# Designing a minibinder for an FCP1 homology domain

The target is an FCP1 homology domain-containing protein from Flavobacteriaceae.

Target sequence: MLILLDIDGVMVPAASWKRPEFENDGFPRFSRRAVFSLQKIISETGADILLTTSHKSSYSISEWKKIFSARGFQNLNIKRLNKNINNLNRREEIMKWVNKGNENSFVIIDDDKTLNNLPYNIKSKLVQPSATVGLNDELADSAIKILKSSERIAS

Starting binder: MTREERIAALKARAGEIAAEGRKEYRQYRRAGDRRLARLARRLIRLQRRAVRGEGVEEAIRAFKDAMKNVPELADLAWMMFLVITKMQ

Backbone model:
């Protein structure tokens, strides 16, 4: 089970380009609501994280683990999409990953509006927060349902 | 929105951020803070080059360092970091 996780507009709600509050490590604070919501999804599903954020290649995996650990996520298995060297939009990056056939049980948690154009069978796996609100409890419940439904199909 | 339109919008936003950076540079220069003025100028140059695809990794390292270690320039560095990473 994989969570395709964006950060901006998901873990770090934002209006426009305003600076969020920063932690001592120099990375933005996650909203408390988003932290609680993501912890719930991981706790109930055991899902690993696949980072889709535009920042994914700006930090090493070890740095990402430290960033998440400082924000209440110990011992995560963190992976990331490949570096975006061809200026793909979010929909294109996700479809490239899907077309490799790497995982059947996943959820996409991302505010990006290009995802509205995903094919129906992939769009049904999308949980799309409002960028100014971010991930919340209701969206966490939807993500858990999506992850668990995908796993049962394989049986 | 086309890829070309998206990149053009990000370039325009980078121009706005550079204008804010020049205001901060002038403020620190007038205040006699040579260290902050020099750092602001360096960030502006690095963003301009990175918009052209030049020295992107060096620019990102400098933005991250300023975000962590230079509170007076952290807002500027964050905006530069965000726009440049979205252009990649």
């Amino acid at each position: 089970m994989l969570i395709l996780l964006d950060i901006d507009g998901v873990m770090v709600p934002a209006a426009s380009w305003k600076r969020p509050e920063f932690e001592n490590d120099g990375f933005p604070r996650f909203s408390r609501r988003a932290v609680f919501s993501l912890q719930k999804i991981i706790s109930e599903t055991g899902a690993d994280i696949l980072l889709t954020t535009s920042h994914k290649s700006s930090y090493s995996i070890s740095e990402w683990k430290k960033i998440f650990s400082a924000r209440g996520f110990q011992n995560l298995n963190i992976k990331r999409l490949n570096k975006n060297i061809n200026n793909l939009n979010r929909r294109e990056e996700i479809m490239k990953w899907v077309n490799k056939g790497n995982e059947n049980s996943f959820v996409i948690i991302d505010d990006d509006k290009t995802l509205n154009n995903l094919p129906y069978n992939i769009k049904s796996k999308l949980v799309q927060p409002s960028a100014t609100v971010g991930l919340n409890d209701e969206l966490a419940d939807s993500a858990i349902k999506i992850l668990k439904s995908s796993e049962r199909i394989a049986s | 929105m086309t890829r070309e339109e998206r990149i053009a919008a990000l370039k325009a936003r980078a121009g706005e951020i550079a204008a804010e950076g020049r205001k901060e540079y002038r403020q620190y220069r007038r205040a006699g803070d040579r260290r902050l003025a020099r750092l602001a100028r360096r960030l502006i140059r690095l963003q301009r080059r990175a918009v052209r695809g030049e020295g992107v990794e060096e620019a990102i390292r400098a933005f991250k360092d300023a975000m962590k270690n230079v509170p007076e320039l952290a807002d500027l560095a964050w905006m530069m970091f965000l726009v440049i990473t979205k252009m990649q």

Every structure and binding outcome here is computed rather than measured.

## Around the target's His55 and Tyr59

Problem: What does R3K+F81Q do to the starting design?

Solution: It ranks far worse, with no reliable binding pose. Originally, binder Arg3 in helix 1 forms a salt bridge with target Glu92 and a hydrogen bond to target Asn87's backbone. Binder Phe81 in helix 4 rests against target His55, Ser58 and Tyr59, where polar glutamine may replace an aromatic ring poorly.

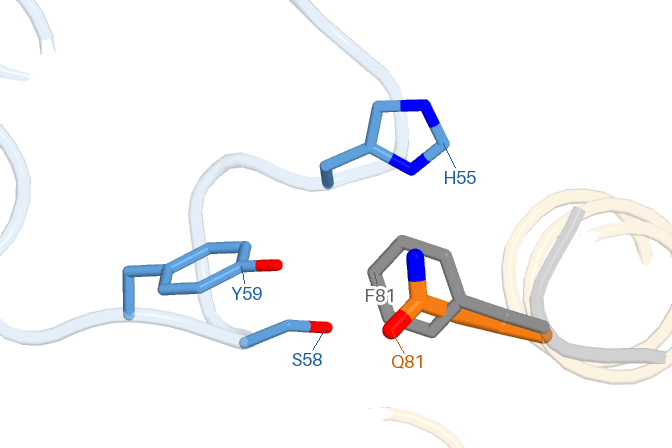
F81Q overlaid on the earlier pose by target His55, Ser58 and Tyr59, with the old side chain gray, the new orange and target residues blue. In every panel, a dashed line is a polar contact in that particular model; a bond that most other predictions lack is treated as absent in the text.

Problem: How does R13N+F81E compare with the start?

Solution: Predicted affinity is far lower, and the binder's placement is uncertain. Binder Arg13 had leaned on target Trp17, which shorter asparagine may not reach. Glutamate at 81 plausibly pays for shedding water where phenylalanine did not.

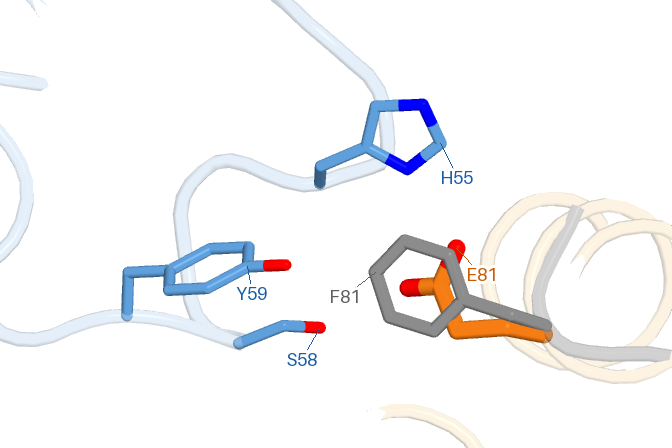
F81E on the earlier pose, beside target His55, Ser58 and Tyr59.

Problem: What about two hydrophobic replacements, R13V+K64L?

Solution: They are expected to reduce affinity sharply, and no convincing complex emerges. Binder Lys64 in helix 3 had lain against target Tyr59 and hydrogen-bonded to target Ser58's backbone. Leucine cannot donate that bond, though losing binder Arg13 may also matter.

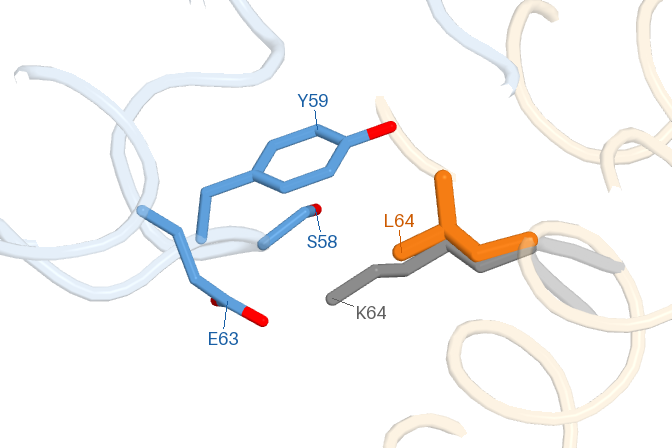
K64L on the earlier pose, near target Ser58, Tyr59 and Glu63.

Problem: Where does I7L+N69H+L82K rank?

Solution: Far better than the start, so it becomes the current lead. Binder Leu7 settles against target Asn87, which isoleucine only grazed, and binder position 82 trades target Trp17 for His55. Binder position 69 makes no lasting contact either way, while binder Arg3 loses its bond to target Asn87. The new packing may explain the gain, but no mutation is tested alone.

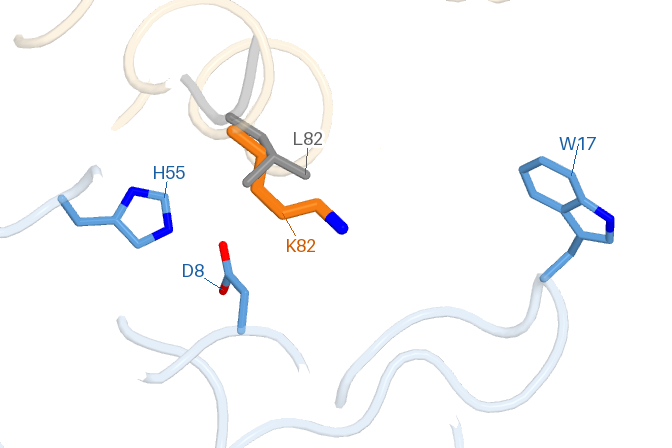
L82K with target Asp8, Trp17 and His55.

## The target's Arg19 and Asn87 loops

Problem: What happens when the current lead takes on R3K+D75Y?

Solution: Predicted affinity is much higher, and both mutations carry forward. In helix 4, binder Tyr75 gives up aspartate's salt bridge to target Arg19 but lies against both Arg19 and Pro20, surfaces that generally suit an aromatic ring. Binder Lys3 adds a hydrogen bond to target Asn86's backbone, and binder Met67 now meets target Gly26.

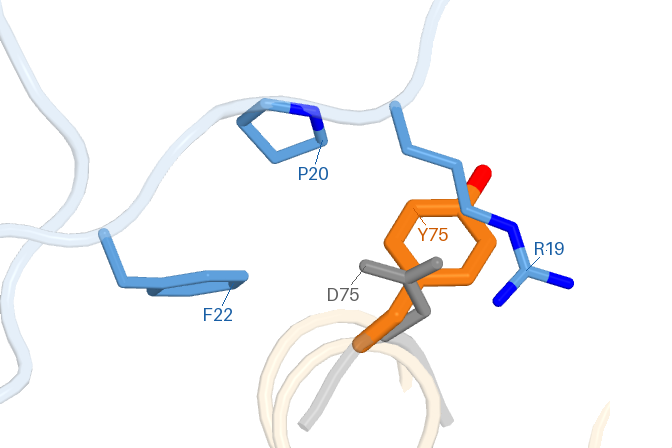
D75Y with target Arg19, Pro20 and Phe22.

Problem: How do two glutamates, R6E+F81E, fare?

Solution: The variant ranks far worse and lacks a dependable pose. Binder Arg6 in helix 1 had hydrogen-bonded to target Asn87's backbone and side chain while touching target Asn89. Glutamate cannot serve as that donor, nor supply binder Phe81's ring, so either loss could be responsible.

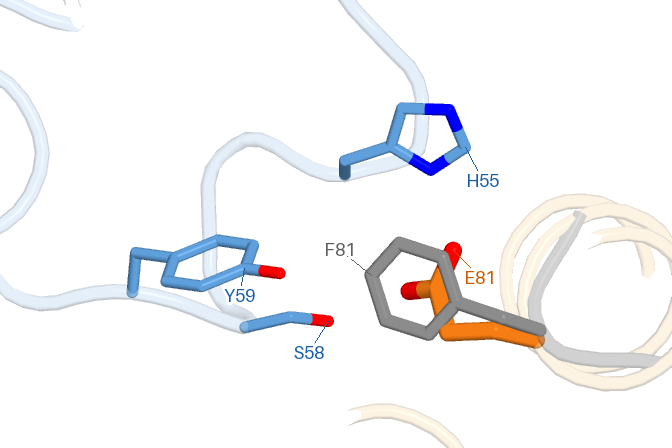
F81E superimposed on the earlier pose, with target His55, Ser58 and Tyr59.

Problem: What follows from K3R+D33N+M79N?

Solution: Predicted affinity is about the same, and the current lead stays. Binder Arg3 only brushes target Asn86 and Asn87, suggesting that lysine's hydrogen bond is dispensable. Binder positions 33 and 79 have no persistent target contact before or after.

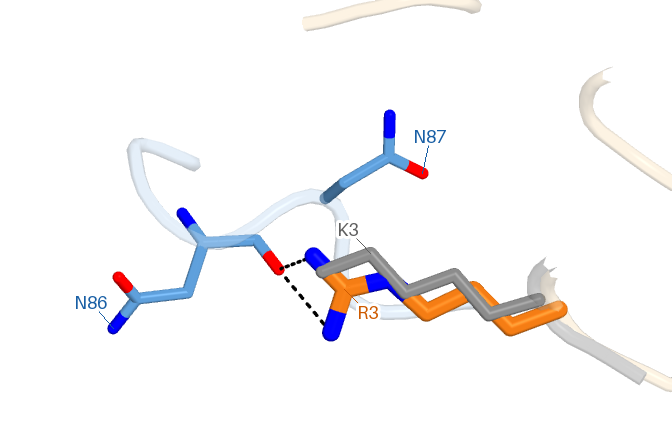
K3R with target Asn86 and Asn87.

Problem: Which way does Y75R+M87F move the design?

Solution: It is expected to reduce affinity. Binder Arg75 still touches target Pro20 and bonds to target Lys18's backbone, but loses the packing against target Arg19, perhaps because like charges repel. Binder residue 87 keeps its backbone hydrogen bond to target Asn87.

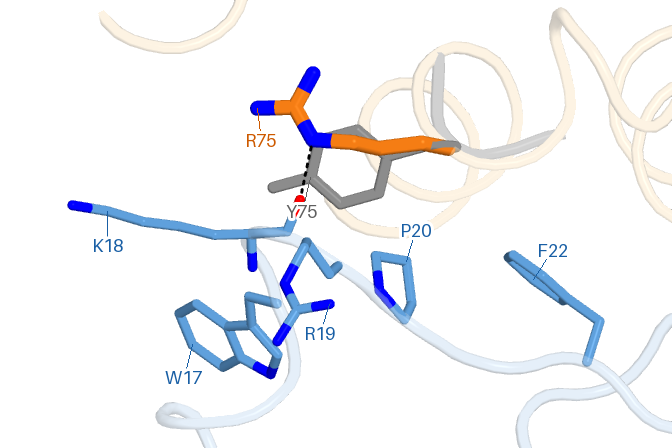
Y75R with target Lys18, Arg19 and Pro20.

Problem: And L7Y+K64E, in helices 1 and 3?

Solution: This ranks far worse, leaving the binding mode unresolved. Tyrosine may be too bulky where binder Leu7 met target Asn87. Glutamate at binder position 64 cannot donate lysine's bond to target Ser58 and might be repelled by target Glu63.

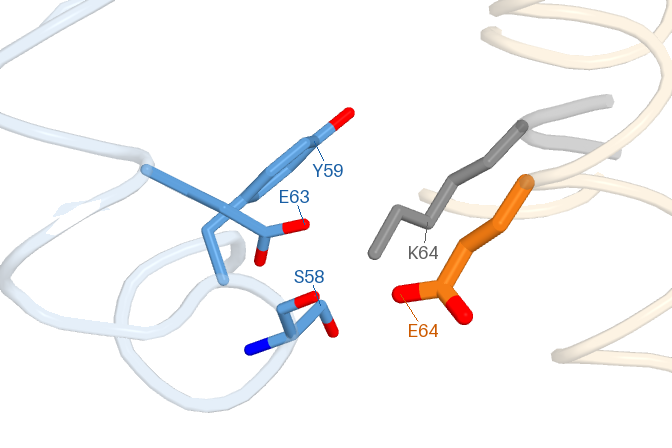
K64E on the earlier pose, beside target Ser58, Tyr59 and Glu63.

Problem: What is the effect of R6K+Y75H+Q88E?

Solution: Predicted affinity is lower. Binder Lys6 loses arginine's bonds to target Asn87 and merely skims target Leu88, so positive charge alone seems insufficient. Binder Lys3 also slips off target Asn87. New hydrogen bonds, from binder His75 to target Arg19 and from binder Glu88's backbone to target Asn84, apparently do not compensate.

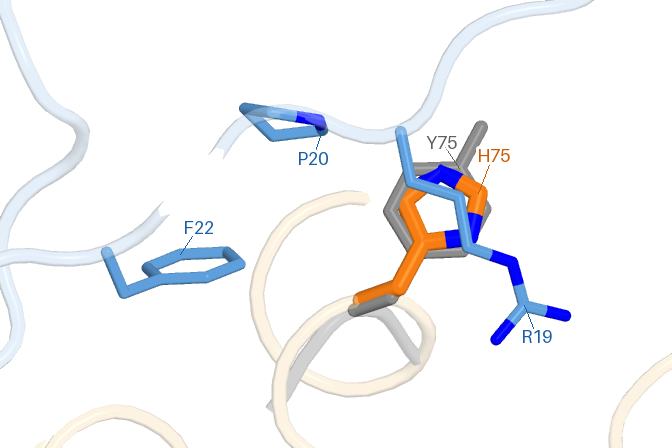
Y75H with target Arg19, Pro20 and Phe22.

## The binder's helices and the target's Phe22–Pro28 loop

Problem: How does G15N+I44M, in helices 1 and 2, compare?

Solution: It ranks about level with the current lead and is not kept. Neither binder position steadily engages the target with either side chain, which fits that result.

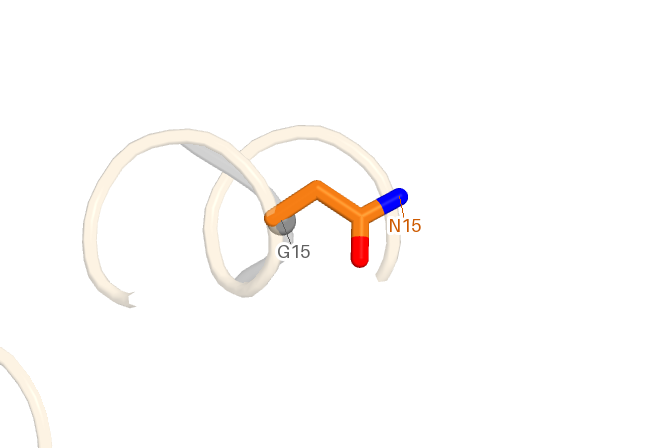
G15N, with no target residue near enough to draw.

Problem: What comes of W78I+M87N in helix 4?

Solution: The pair is expected to reduce affinity greatly, and yields no trustworthy pose. Binder Trp78 had spanned target Phe22, Phe27, Pro28 and His55, a ring-rich surface that isoleucine probably cannot cover. Binder Met87 bonded through its backbone, making the tryptophan the likelier, though unproven, loss.

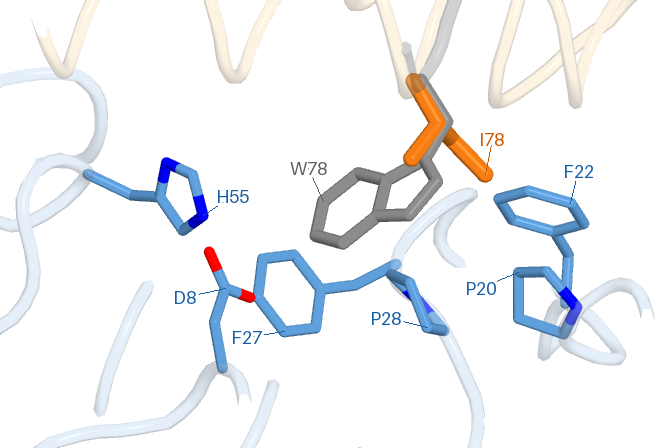
W78I on the earlier pose, among target Phe22, Phe27, Pro28 and His55.

Problem: Where does R6G+K86E land?

Solution: It ranks worse. Glycine at binder position 6 forfeits arginine's hold on target Asn87 and Asn89. Binder residue 86 loses its backbone bond to target Asn87 and brings a negative charge near target Asp8, probably causing repulsion. Binder Lys3's bond to target Asn86 also disappears.

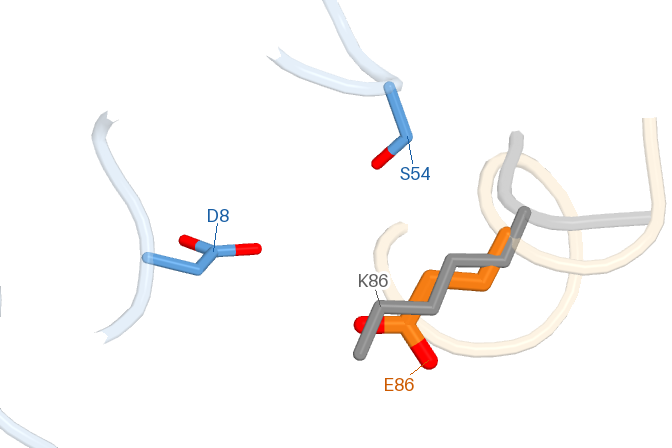
K86E with target Asp8 and Ser54.

Problem: What should we expect from M67H+A74L+K86N?

Solution: Far lower predicted affinity, with no clear docking arrangement. Binder Met67 had touched target Gly26, binder Ala74 sat against target Phe22, and binder Lys86's backbone bonded to target Asn87. Leucine may crowd a space sized for alanine, but the three effects cannot be separated.

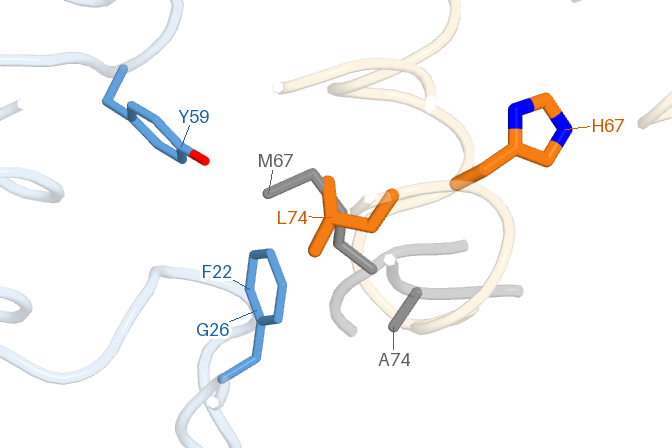
A74L+M67H with target Phe22, Gly26 and Tyr59.

Problem: How about R6T+M67F+F81V?

Solution: The variant ranks far worse and cannot be placed reliably. Threonine lacks binder Arg6's reach, and phenylalanine is stiffer than the methionine that met target Gly26. Valine keeps binder position 81 hydrophobic but may be too small to span target His55, Ser58 and Tyr59.

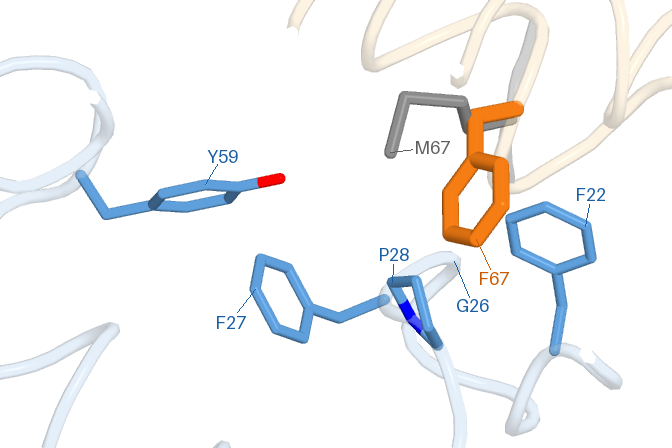
M67F on the earlier pose, near target Gly26, Phe27 and Pro28.

## The target's Ser54–Ser58 loop

Problem: What does K3R+T85N bring?

Solution: It is expected to enhance affinity and becomes the current lead. In helix 4, binder Asn85 retains threonine's contact with target Ser54 and bond to target His55, adding packing on His55 and a bond to target Ser58. Binder Lys64 gains a salt bridge with target Glu63, while binder Arg3 makes only glancing contacts. Since K3R earlier appeared in a neutral variant, asparagine's amide is the likelier cause.

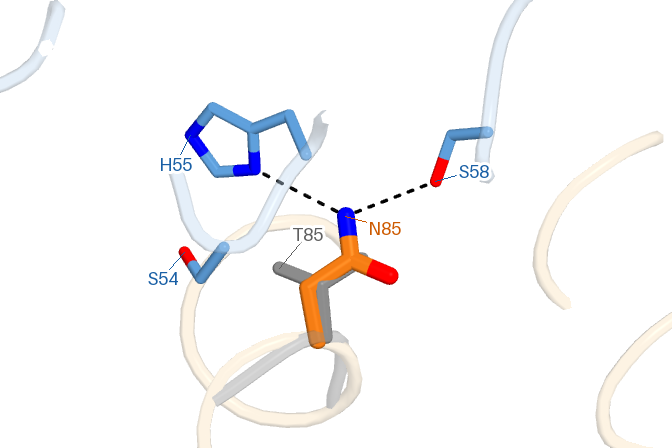
T85N with target Ser54, His55 and Ser58.

## The whole interface

The best design carries I7L+N69H+D75Y+L82K+T85N, with position 3 back to arginine, and ranks far better than the start.

Final binder: MTREERLAALKARAGEIAAEGRKEYRQYRRAGDRRLARLARRLIRLQRRAVRGEGVEEAIRAFKDAMKHVPELAYLAWMMFKVINKMQ

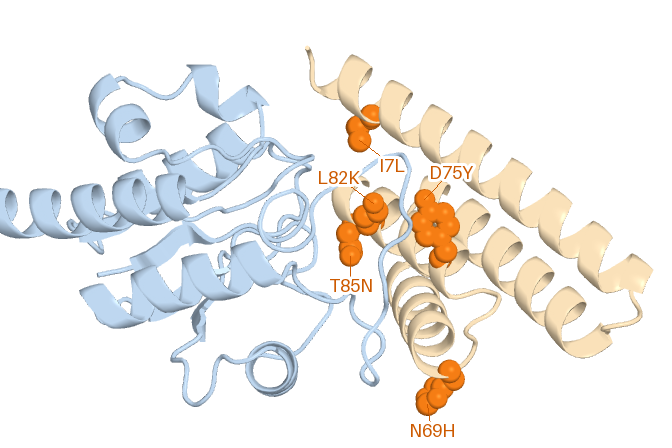
The final complex, with the target pale blue, the binder pale orange and side chains that differ from the start as orange spheres.

Because mutations came in groups, the preferences at single positions are inferences. The predictions favor an aromatic face on binder helix 4: Tyr75 against target Arg19 and Pro20, Trp78 across target Phe22, Phe27 and Pro28, and Phe81 against target His55 and Tyr59. Alongside these, they favor a small Ala74, a long Lys82 and a hydrogen-bonding Asn85 on the binder.

On the other binder helices, they favor Arg6 as a donor and Leu7 as a packing partner for target Asn87, flexible Met67 at target Gly26, and positive Lys64 near target Ser58 and Glu63. Binder position 3 appears to accept lysine or arginine. They disfavor shrinking the binder's rings at 78 or 81, replacing its Arg6 or Tyr75 with the residues tried, and placing negative charge at its positions 6, 64, 81 or 86.